# Editing a nanobody against a helix-turn-helix protein

The target is a helix-turn-helix domain-containing protein from Erysipelotrichaceae.

Target sequence: MTVRRSKQERRAKMRQWLIDLRKDKGLTQEAMAEMLGVTQPSIGLWESGQRTPKPQVAKKVAEILGFDWTKFYEA

Starting nanobody: QVQLVESGGGSVQPGGSLRLSCVVSGYSISGLNNGWFRQVPGKGLEWVSGITRGGARTYYADSVKGRFTISQDNAKNTVYLQMNSLKPEDTAMYYCAAIDVSGGLPNLTVYWGKGTQVTVSS

Backbone model:
Amino acid sequence: MTVRRSKQERRAKMRQWLIDLRKDKGLTQEAMAEMLGVTQPSIGLWESGQRTPKPQVAKKVAEILGFDWTKFYEA
Amino acid sequence: QVQLVESGGGSVQPGGSLRLSCVVSGYSISGLNNGWFRQVPGKGLEWVSGITRGGARTYYADSVKGRFTISQDNAKNTVYLQMNSLKPEDTAMYYCAAIDVSGGLPNLTVYWGKGTQVTVSS
């Protein structure tokens, strides 16, 4: 019986901290997207871990929303 | 230079109403995404409401829907927040904010007012 190789080791990790931060601020994905001038899917991709914003974008988002931009890059 | 000046805060009893004003100078509000945030001491900044460039779409935090109305008067370059049916939980420092998104991330510019206090207590 072969041992199943875990595909979860290669999957993008959900950024629950970002989801929680957005909800704590009272923002829907749509409202956050409008506030930042991006699309709602961009917010979803950041939150699901499928996209990581470049450092300059991460810093600006963090400045506006009040968090440490390096959280985007934590394991 | 862009400046935002809030006014209209004060003390009211629960169920009361206040109208906040944010007079913007140095830039046309029609080119900005304008909004209101609030902060309770010891807590983080909370988004309350927003109005898009050109004034056509409005958005509200669930906690204020049906009670608060954001609007703007482009001729007076002023953003308003009409607050009805006020609750003690609405007590906070209210900040006007304007975001120029025309440059796209990361080239946004955010302008903040100094804030106006709203206190709701019996």

All structures and binding outcomes here are model predictions, so experiments might show something different.

## Serine in place of Pro106

Q: Pro106, in the binder's CDR3 loop, rests against target Gln56 and Val57. With serine here, would binding match the baseline, our best design so far?

A: No, predicted binding decreases, and the starting design stays. Serine's backbone hydrogen-bonds to target Gln56, but binder Leu105 loses target Lys60 and Val61. Proline's rigidity may help position its neighbour.

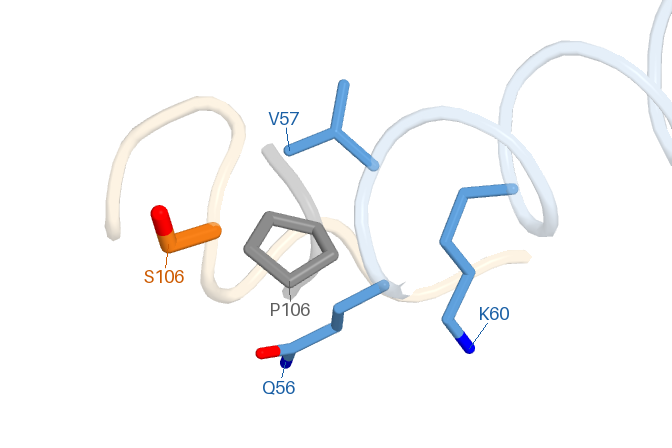
Serine in place of Pro106, with the old side chain gray, the new one orange, and target Gln56, Val57 and Lys60 blue. Throughout, dashed lines are the polar contacts of just the one model drawn; the text counts only contacts that most of the models share.

## Threonine in place of Leu108

Q: CDR3's Leu108 touches target Leu36 and Lys60, and its backbone hydrogen-bonds to that lysine. Is threonine deleterious to binding?

A: No, it is predicted to be neutral, and leucine stays. Threonine touches target Ile64 instead and preserves the backbone bond, which may matter more than the side chain.

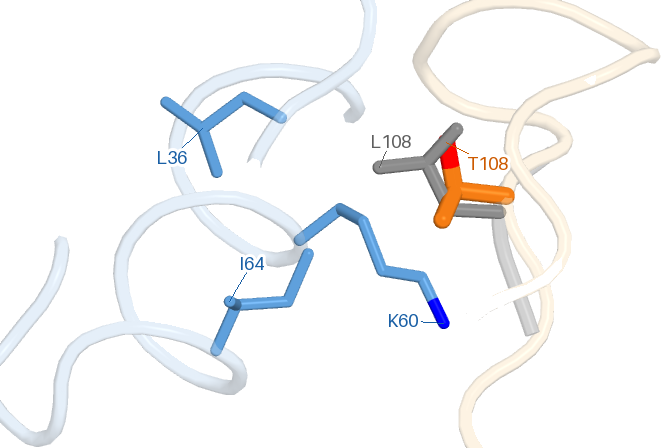
Threonine in place of Leu108, with target Leu36, Lys60 and Ile64.

## Alanine in place of Leu105

Q: CDR3's Leu105 nestles among target Val38, Val57, Lys60 and Val61. How does the alanine mutant fare?

A: It fares far worse in the model and cannot be reliably placed on the target. A methyl group is probably too small to cover this largely hydrophobic patch.

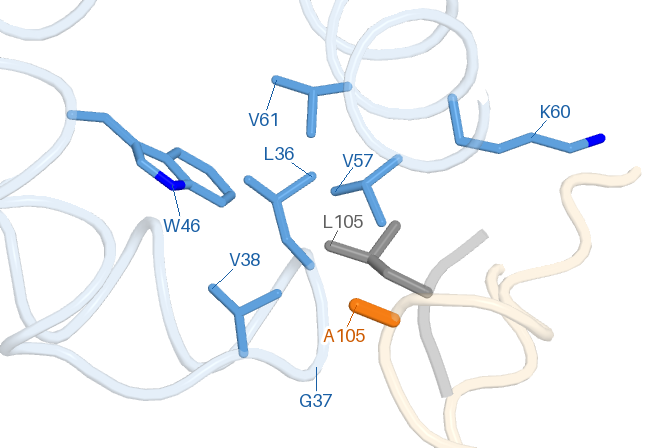
Alanine in place of Leu105, with target Val38, Val57, Lys60 and Val61.

## Tyrosine in place of Thr52

Q: CDR2's Thr52 lies against target Glu34. If tyrosine were the only difference, would binding remain the same?

A: No, predicted binding increases, making this the baseline. Tyrosine reaches target Met35 as well as Glu34, while binder Arg53 and Arg57 gain salt bridges to Glu34. The ring plausibly fills space and steadies the loop.

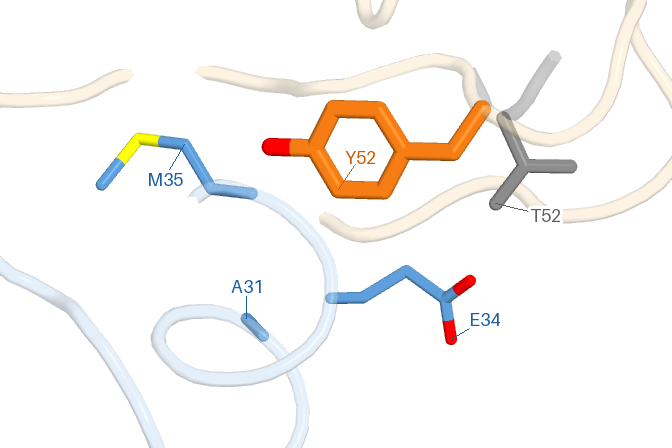
Tyrosine in place of Thr52, with target Ala31, Glu34 and Met35.

## Threonine in place of Asn33

Q: CDR1's Asn33 hydrogen-bonds to the backbone of target Glu34. Is threonine deleterious?

A: Yes, severely so in the prediction. Threonine only grazes Glu34, binder Tyr52 loses target Met35, and binder Arg53 loses its salt bridge. The shorter side chain probably cannot reach the backbone as asparagine's amide does.

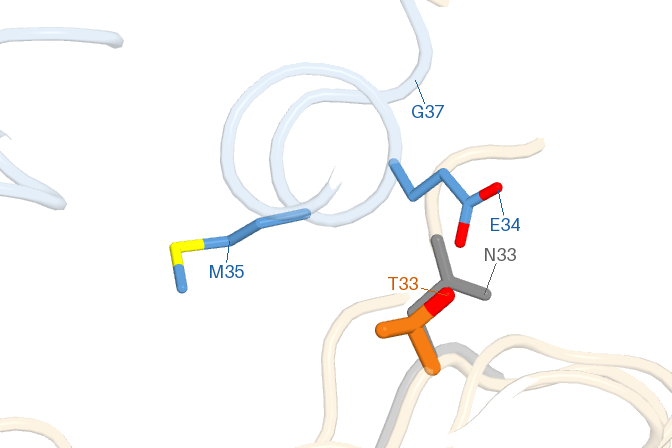
Threonine in place of Asn33, with target Glu34, Met35 and Gly37.

## Histidine in place of Tyr52, isoleucine in place of Leu105

Q: Binder Tyr52 covers target Glu34 and Met35, while Leu105 meets the target's valine patch and Lys60. How does a mutant with histidine and isoleucine, respectively, fare?

A: It is predicted to fare far worse, with no dependable binding arrangement. The smaller ring and altered branching may both disturb packing, but their effects cannot be separated here.

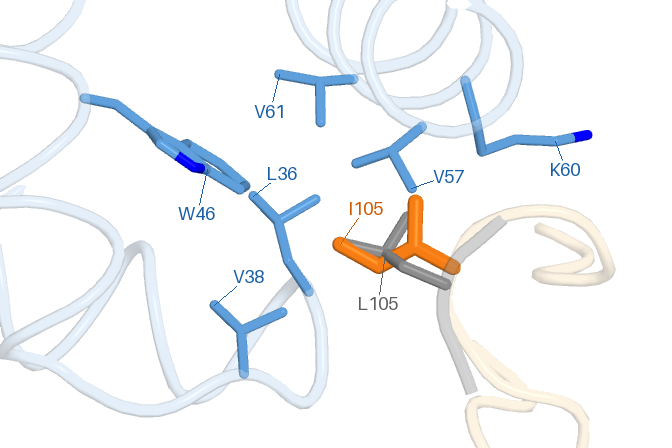
Isoleucine in place of Leu105, with target Val38, Val57, Lys60 and Val61.

## Tyrosine in place of Arg53, lysine in place of Arg57

Q: In CDR2, Arg53 forms a salt bridge with target Glu34, and Arg57 with Glu30 and Glu34. Would binding hold steady with tyrosine at 53 and lysine at 57?

A: No, computed binding decreases. Tyrosine touches and hydrogen-bonds to Glu34, but lysine scarcely reaches it. The lost salt bridges are the likely cost, suggesting that positive charge at 57 needs arginine's reach.

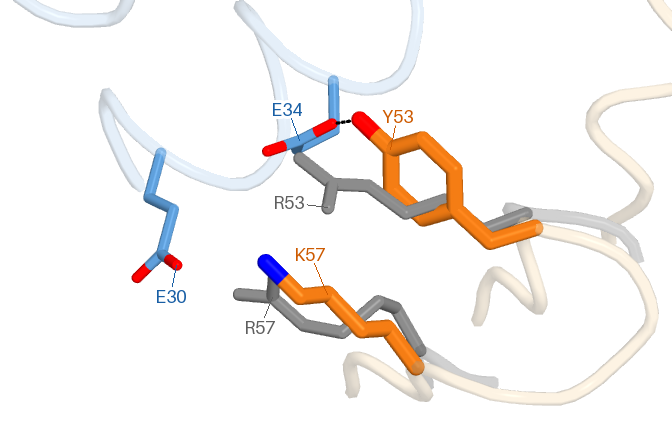
Tyrosine and lysine in place of Arg53 and Arg57, with target Glu30 and Glu34.

## Methionine in place of Tyr59

Q: CDR2's Tyr59 lies along target Glu30, Ala31 and Glu34, hydrogen-bonding to the glutamates. Is methionine deleterious?

A: No, it is predicted to be advantageous and joins the baseline. Methionine touches the same residues without the hydrogen bonds, and binder Phe37 gains contact with target Met35. A flexible side chain may fit this helix more comfortably.

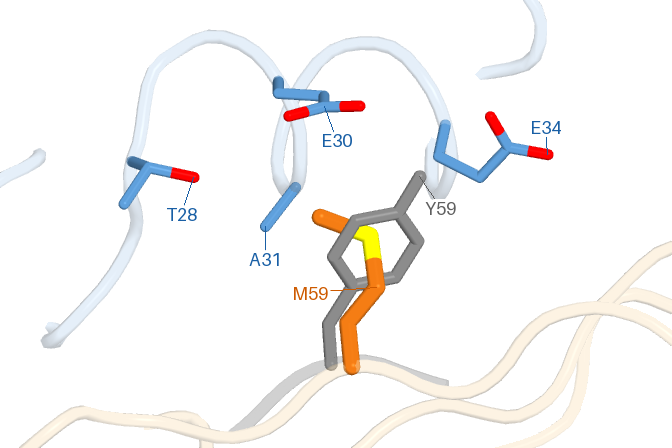
Methionine in place of Tyr59, with target Glu30, Ala31 and Glu34.

## Threonine in place of Tyr52, aspartate in place of Leu105

Q: Binder Tyr52 contacts target Glu34 and Met35, and Leu105 occupies the target's valine patch. How does the mutant with threonine at 52 and aspartate at 105 fare?

A: It fares worse in the model, and the binder shifts. Threonine only brushes Glu34, and aspartate finds no lasting partner. Losing the ring and bringing charge to a hydrophobic surface could both contribute.

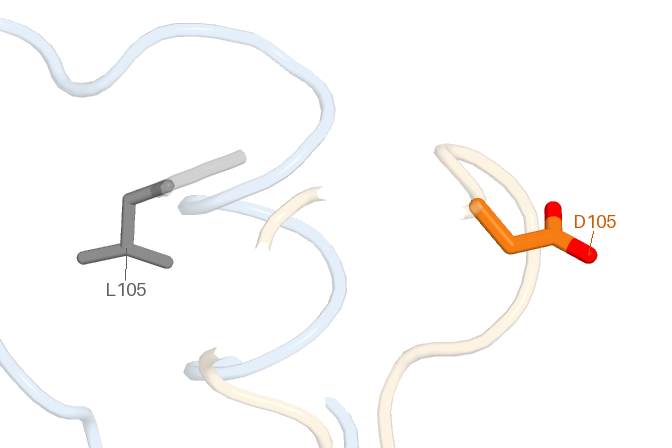
Aspartate in place of Leu105, with the old binder laid onto the new pose.

## Isoleucine in place of Asn34

Q: The binder's Asn34, in CDR1, has no stable contact with the target. Would binding remain the same with isoleucine?

A: Yes, predicted binding is about the same, and asparagine stays. Some CDR3 contacts rearrange, but isoleucine does not engage the target either, which may explain the tolerance.

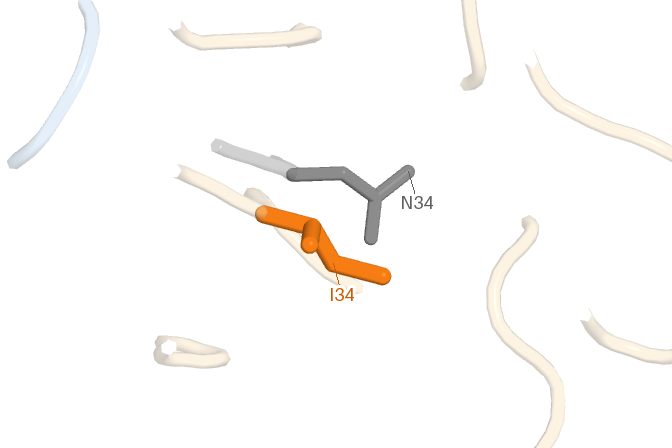
Isoleucine in place of binder Asn34.

## Aspartate in place of Tyr52, asparagine in place of Arg57

Q: Binder Tyr52 sits against target Glu34 and Met35, while binder Arg57 pairs with Glu30 and Glu34. Is combining aspartate at 52 with asparagine at 57 deleterious?

A: Yes, the predicted loss is large, and no convincing complex emerges. Adding negative charge and removing positive charge probably suits these glutamates poorly.

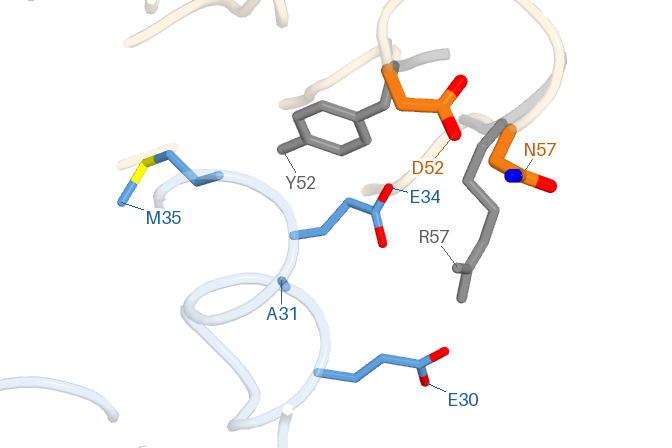
Aspartate and asparagine in place of Tyr52 and Arg57, overlaid on the earlier pose with target Glu30, Glu34 and Met35.

## Isoleucine in place of Leu105

Q: Binder Leu105 touches target Val38, Val57, Lys60 and Val61. How does isoleucine fare on its own?

A: It is predicted to fare worse. Isoleucine keeps target Val38 and Val57 and adds Trp46, but loses Lys60 and Val61. Since these side chains are equally large, shape seems to matter.

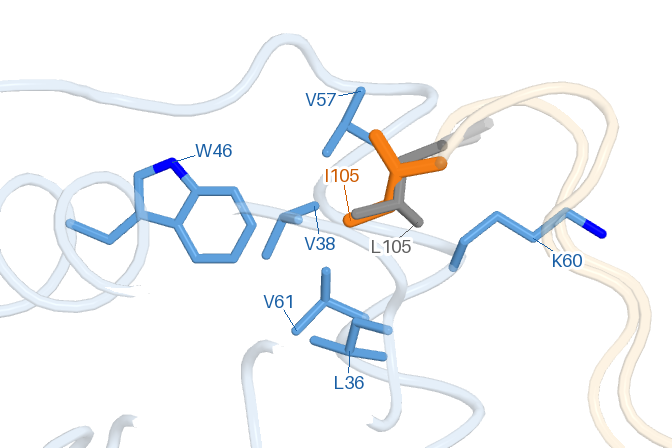
Isoleucine in place of Leu105, with target Val38, Trp46, Val57, Lys60 and Val61.

## Threonine in place of Leu108, glycine in place of Thr109

Q: In CDR3, Leu108 touches target Leu36 and Lys60, with a backbone bond to the latter, while Thr109 has no lasting target contact. Would threonine at 108 and glycine at 109 leave binding unchanged?

A: No, predicted binding increases, and both edits enter the baseline. Thr108 keeps the backbone bond, and glycine makes no stable contact. Binder Trp47 gains target Met35 and binder Ile99 gains target Ile64, although binder Leu105 loses target Val38. Threonine alone is neutral on the starting design, so glycine may let the loop resettle, but it is not tested separately.

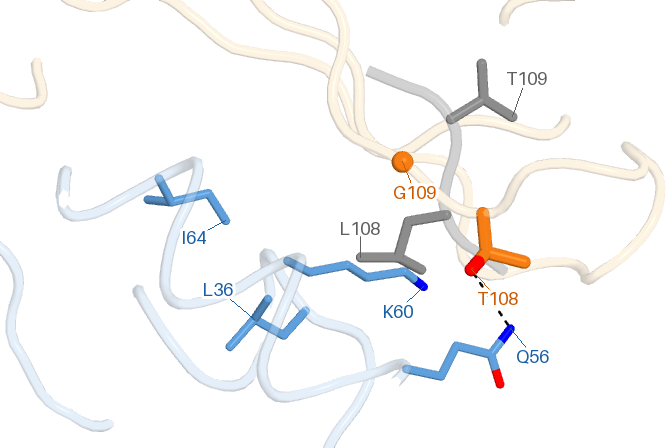
Threonine and glycine in place of Leu108 and Thr109, with target Leu36, Lys60 and Ile64.

## Arginine in place of Tyr52, aspartate in place of Val110

Q: Binder Tyr52 meets target Glu34 and Met35, and CDR3's Val110 meets target Lys60, Glu63 and Ile64. Is arginine at 52 with aspartate at 110 deleterious?

A: Yes, strongly so in the model, which finds no trustworthy placement. Aspartate may be repelled by Glu63, and arginine may replace the ring's packing poorly. Either could be responsible.

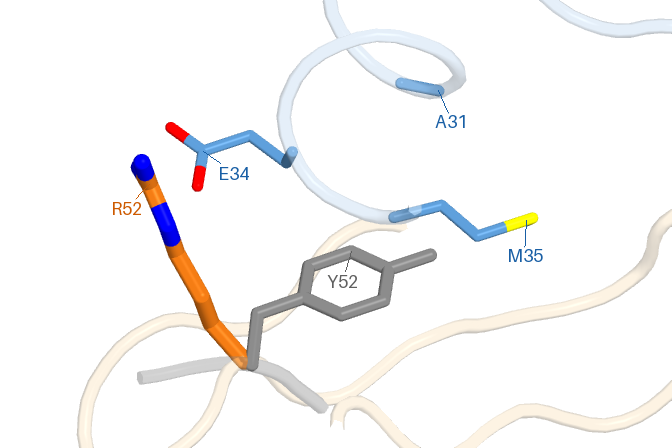
Arginine in place of Tyr52, overlaid on the earlier pose with target Ala31, Glu34 and Met35.

## Isoleucine in place of Asn33, leucine in place of Arg53

Q: Binder Asn33 hydrogen-bonds to the target backbone at Glu34 and Met35, and binder Arg53 pairs with Glu34. How do isoleucine at 33 and leucine at 53 fare?

A: They fare far worse in the prediction, leaving the binder's position uncertain. Neither side chain can form hydrogen bonds or salt bridges, which probably explains the loss.

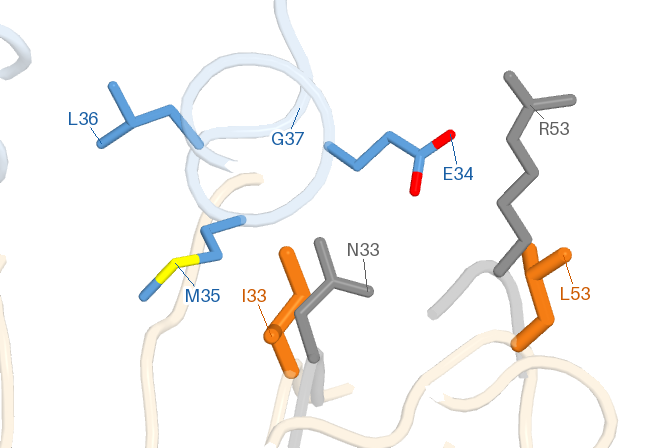
Isoleucine and leucine in place of Asn33 and Arg53, with target Glu34 and Met35.

## Glutamate in place of Asp100

Q: CDR3's Asp100 hydrogen-bonds through its backbone to target Lys60. Would binding remain the same with glutamate?

A: Yes, modelled binding is about equal, and aspartate stays. Glutamate keeps both the charge and the backbone bond, so its extra length apparently matters little.

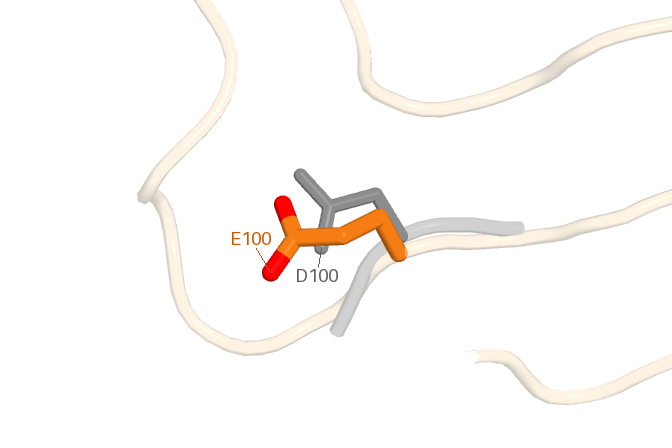
Glutamate in place of binder Asp100.

## Isoleucine in place of Tyr52, leucine in place of Val110

Q: Binder Tyr52 spans target Glu34 and Met35, and binder Val110 touches target Lys60, Glu63 and Ile64. Is isoleucine at 52 with leucine at 110 deleterious?

A: Yes, it is predicted to be deleterious. Leucine keeps valine's partners, but isoleucine reaches only Glu34, and binder Phe37 and Trp47 also lose Met35. Reduced packing around that methionine is a plausible cause, though neither edit is isolated.

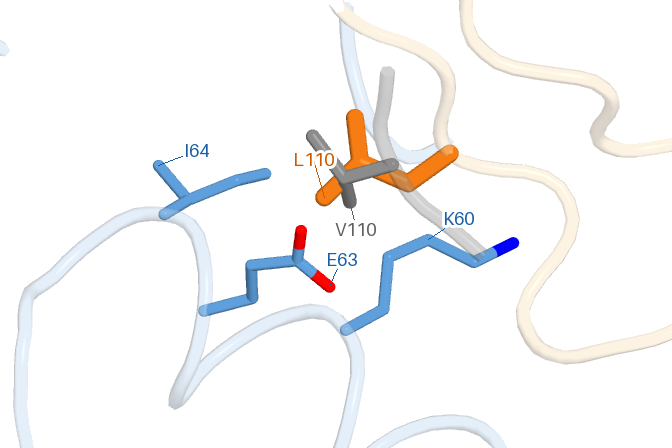
Leucine in place of Val110, with target Lys60, Glu63 and Ile64.

## Methionine in place of Arg53

Q: Binder Arg53 makes a salt bridge to target Glu34. How does the methionine mutant fare?

A: It fares far worse in the model. Methionine is long but uncharged and hardly meets Glu34, suggesting that the salt bridge is what makes arginine valuable here.

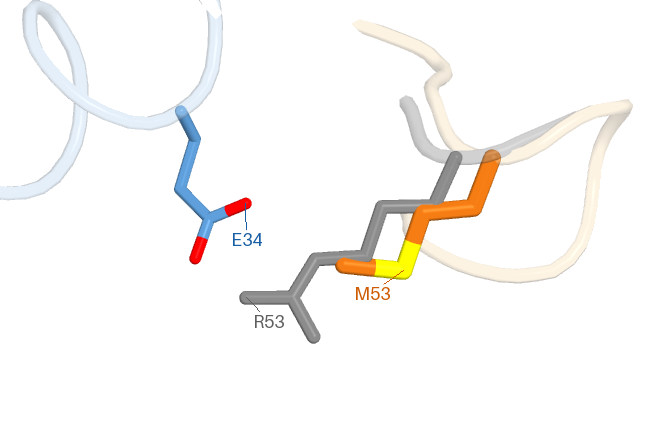
Methionine in place of Arg53, with target Glu34.

## Aspartate in place of Arg57, tyrosine in place of Val101

Q: Binder Arg57 bridges target Glu30 and Glu34, and CDR3's Val101 touches target Leu36. Would binding stay the same with aspartate at 57 and tyrosine at 101?

A: No, predicted binding falls sharply. Aspartate puts negative charge near Glu34, tyrosine finds no stable contact, and binder Thr108 loses its bond to target Lys60. Repulsion probably contributes, though the tyrosine may also hurt.

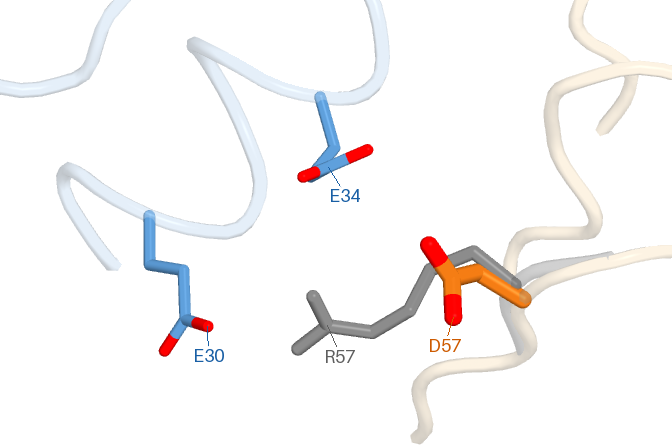
Aspartate in place of Arg57, with target Glu30 and Glu34.

## The resulting design and what the target wants

The best design carries tyrosine in place of Thr52, methionine in place of Tyr59, threonine in place of Leu108 and glycine in place of Thr109. It is predicted to bind far better than the start, with a confidently modelled interface.

Final nanobody: QVQLVESGGGSVQPGGSLRLSCVVSGYSISGLNNGWFRQVPGKGLEWVSGIYRGGARTMYADSVKGRFTISQDNAKNTVYLQMNSLKPEDTAMYYCAAIDVSGGLPNTGVYWGKGTQVTVSS

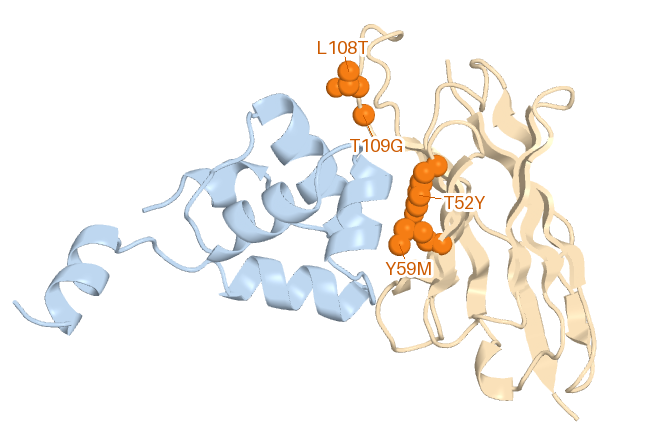
The final complex, with the target pale blue, the binder pale orange and side chains that differ from the start as orange spheres.

Along the target helix bearing Glu30, Glu34 and Met35, the predictions favor positive charge combined with close packing. On the binder, that means arginines at 53 and 57 for salt bridges, tyrosine at 52, methionine at 59, and asparagine at 33 to reach the target backbone. Framework residues add support: Phe37 and Trp47 touch target Met35, and Trp47 bonds backbone to backbone with target Lys25.

In CDR3, the favored design sets hydrophobic Ile99, Val101 and Val110 against the target surface around Met35, Leu36 and Ile64. Binder positions 100 and 108 hold target Lys60 through their backbones and tolerate the replacements tried, with Thr108 favored alongside Gly109. Leu105 and Pro106 outperform their tested alternatives, although neither shows a steady contact in the final model.

The predictions argue against acidic residues facing the target's glutamates, against giving up the arginine salt bridges or Asn33's hydrogen bonds, and against shrinking or reshaping the binder's side chains at 52 and 105.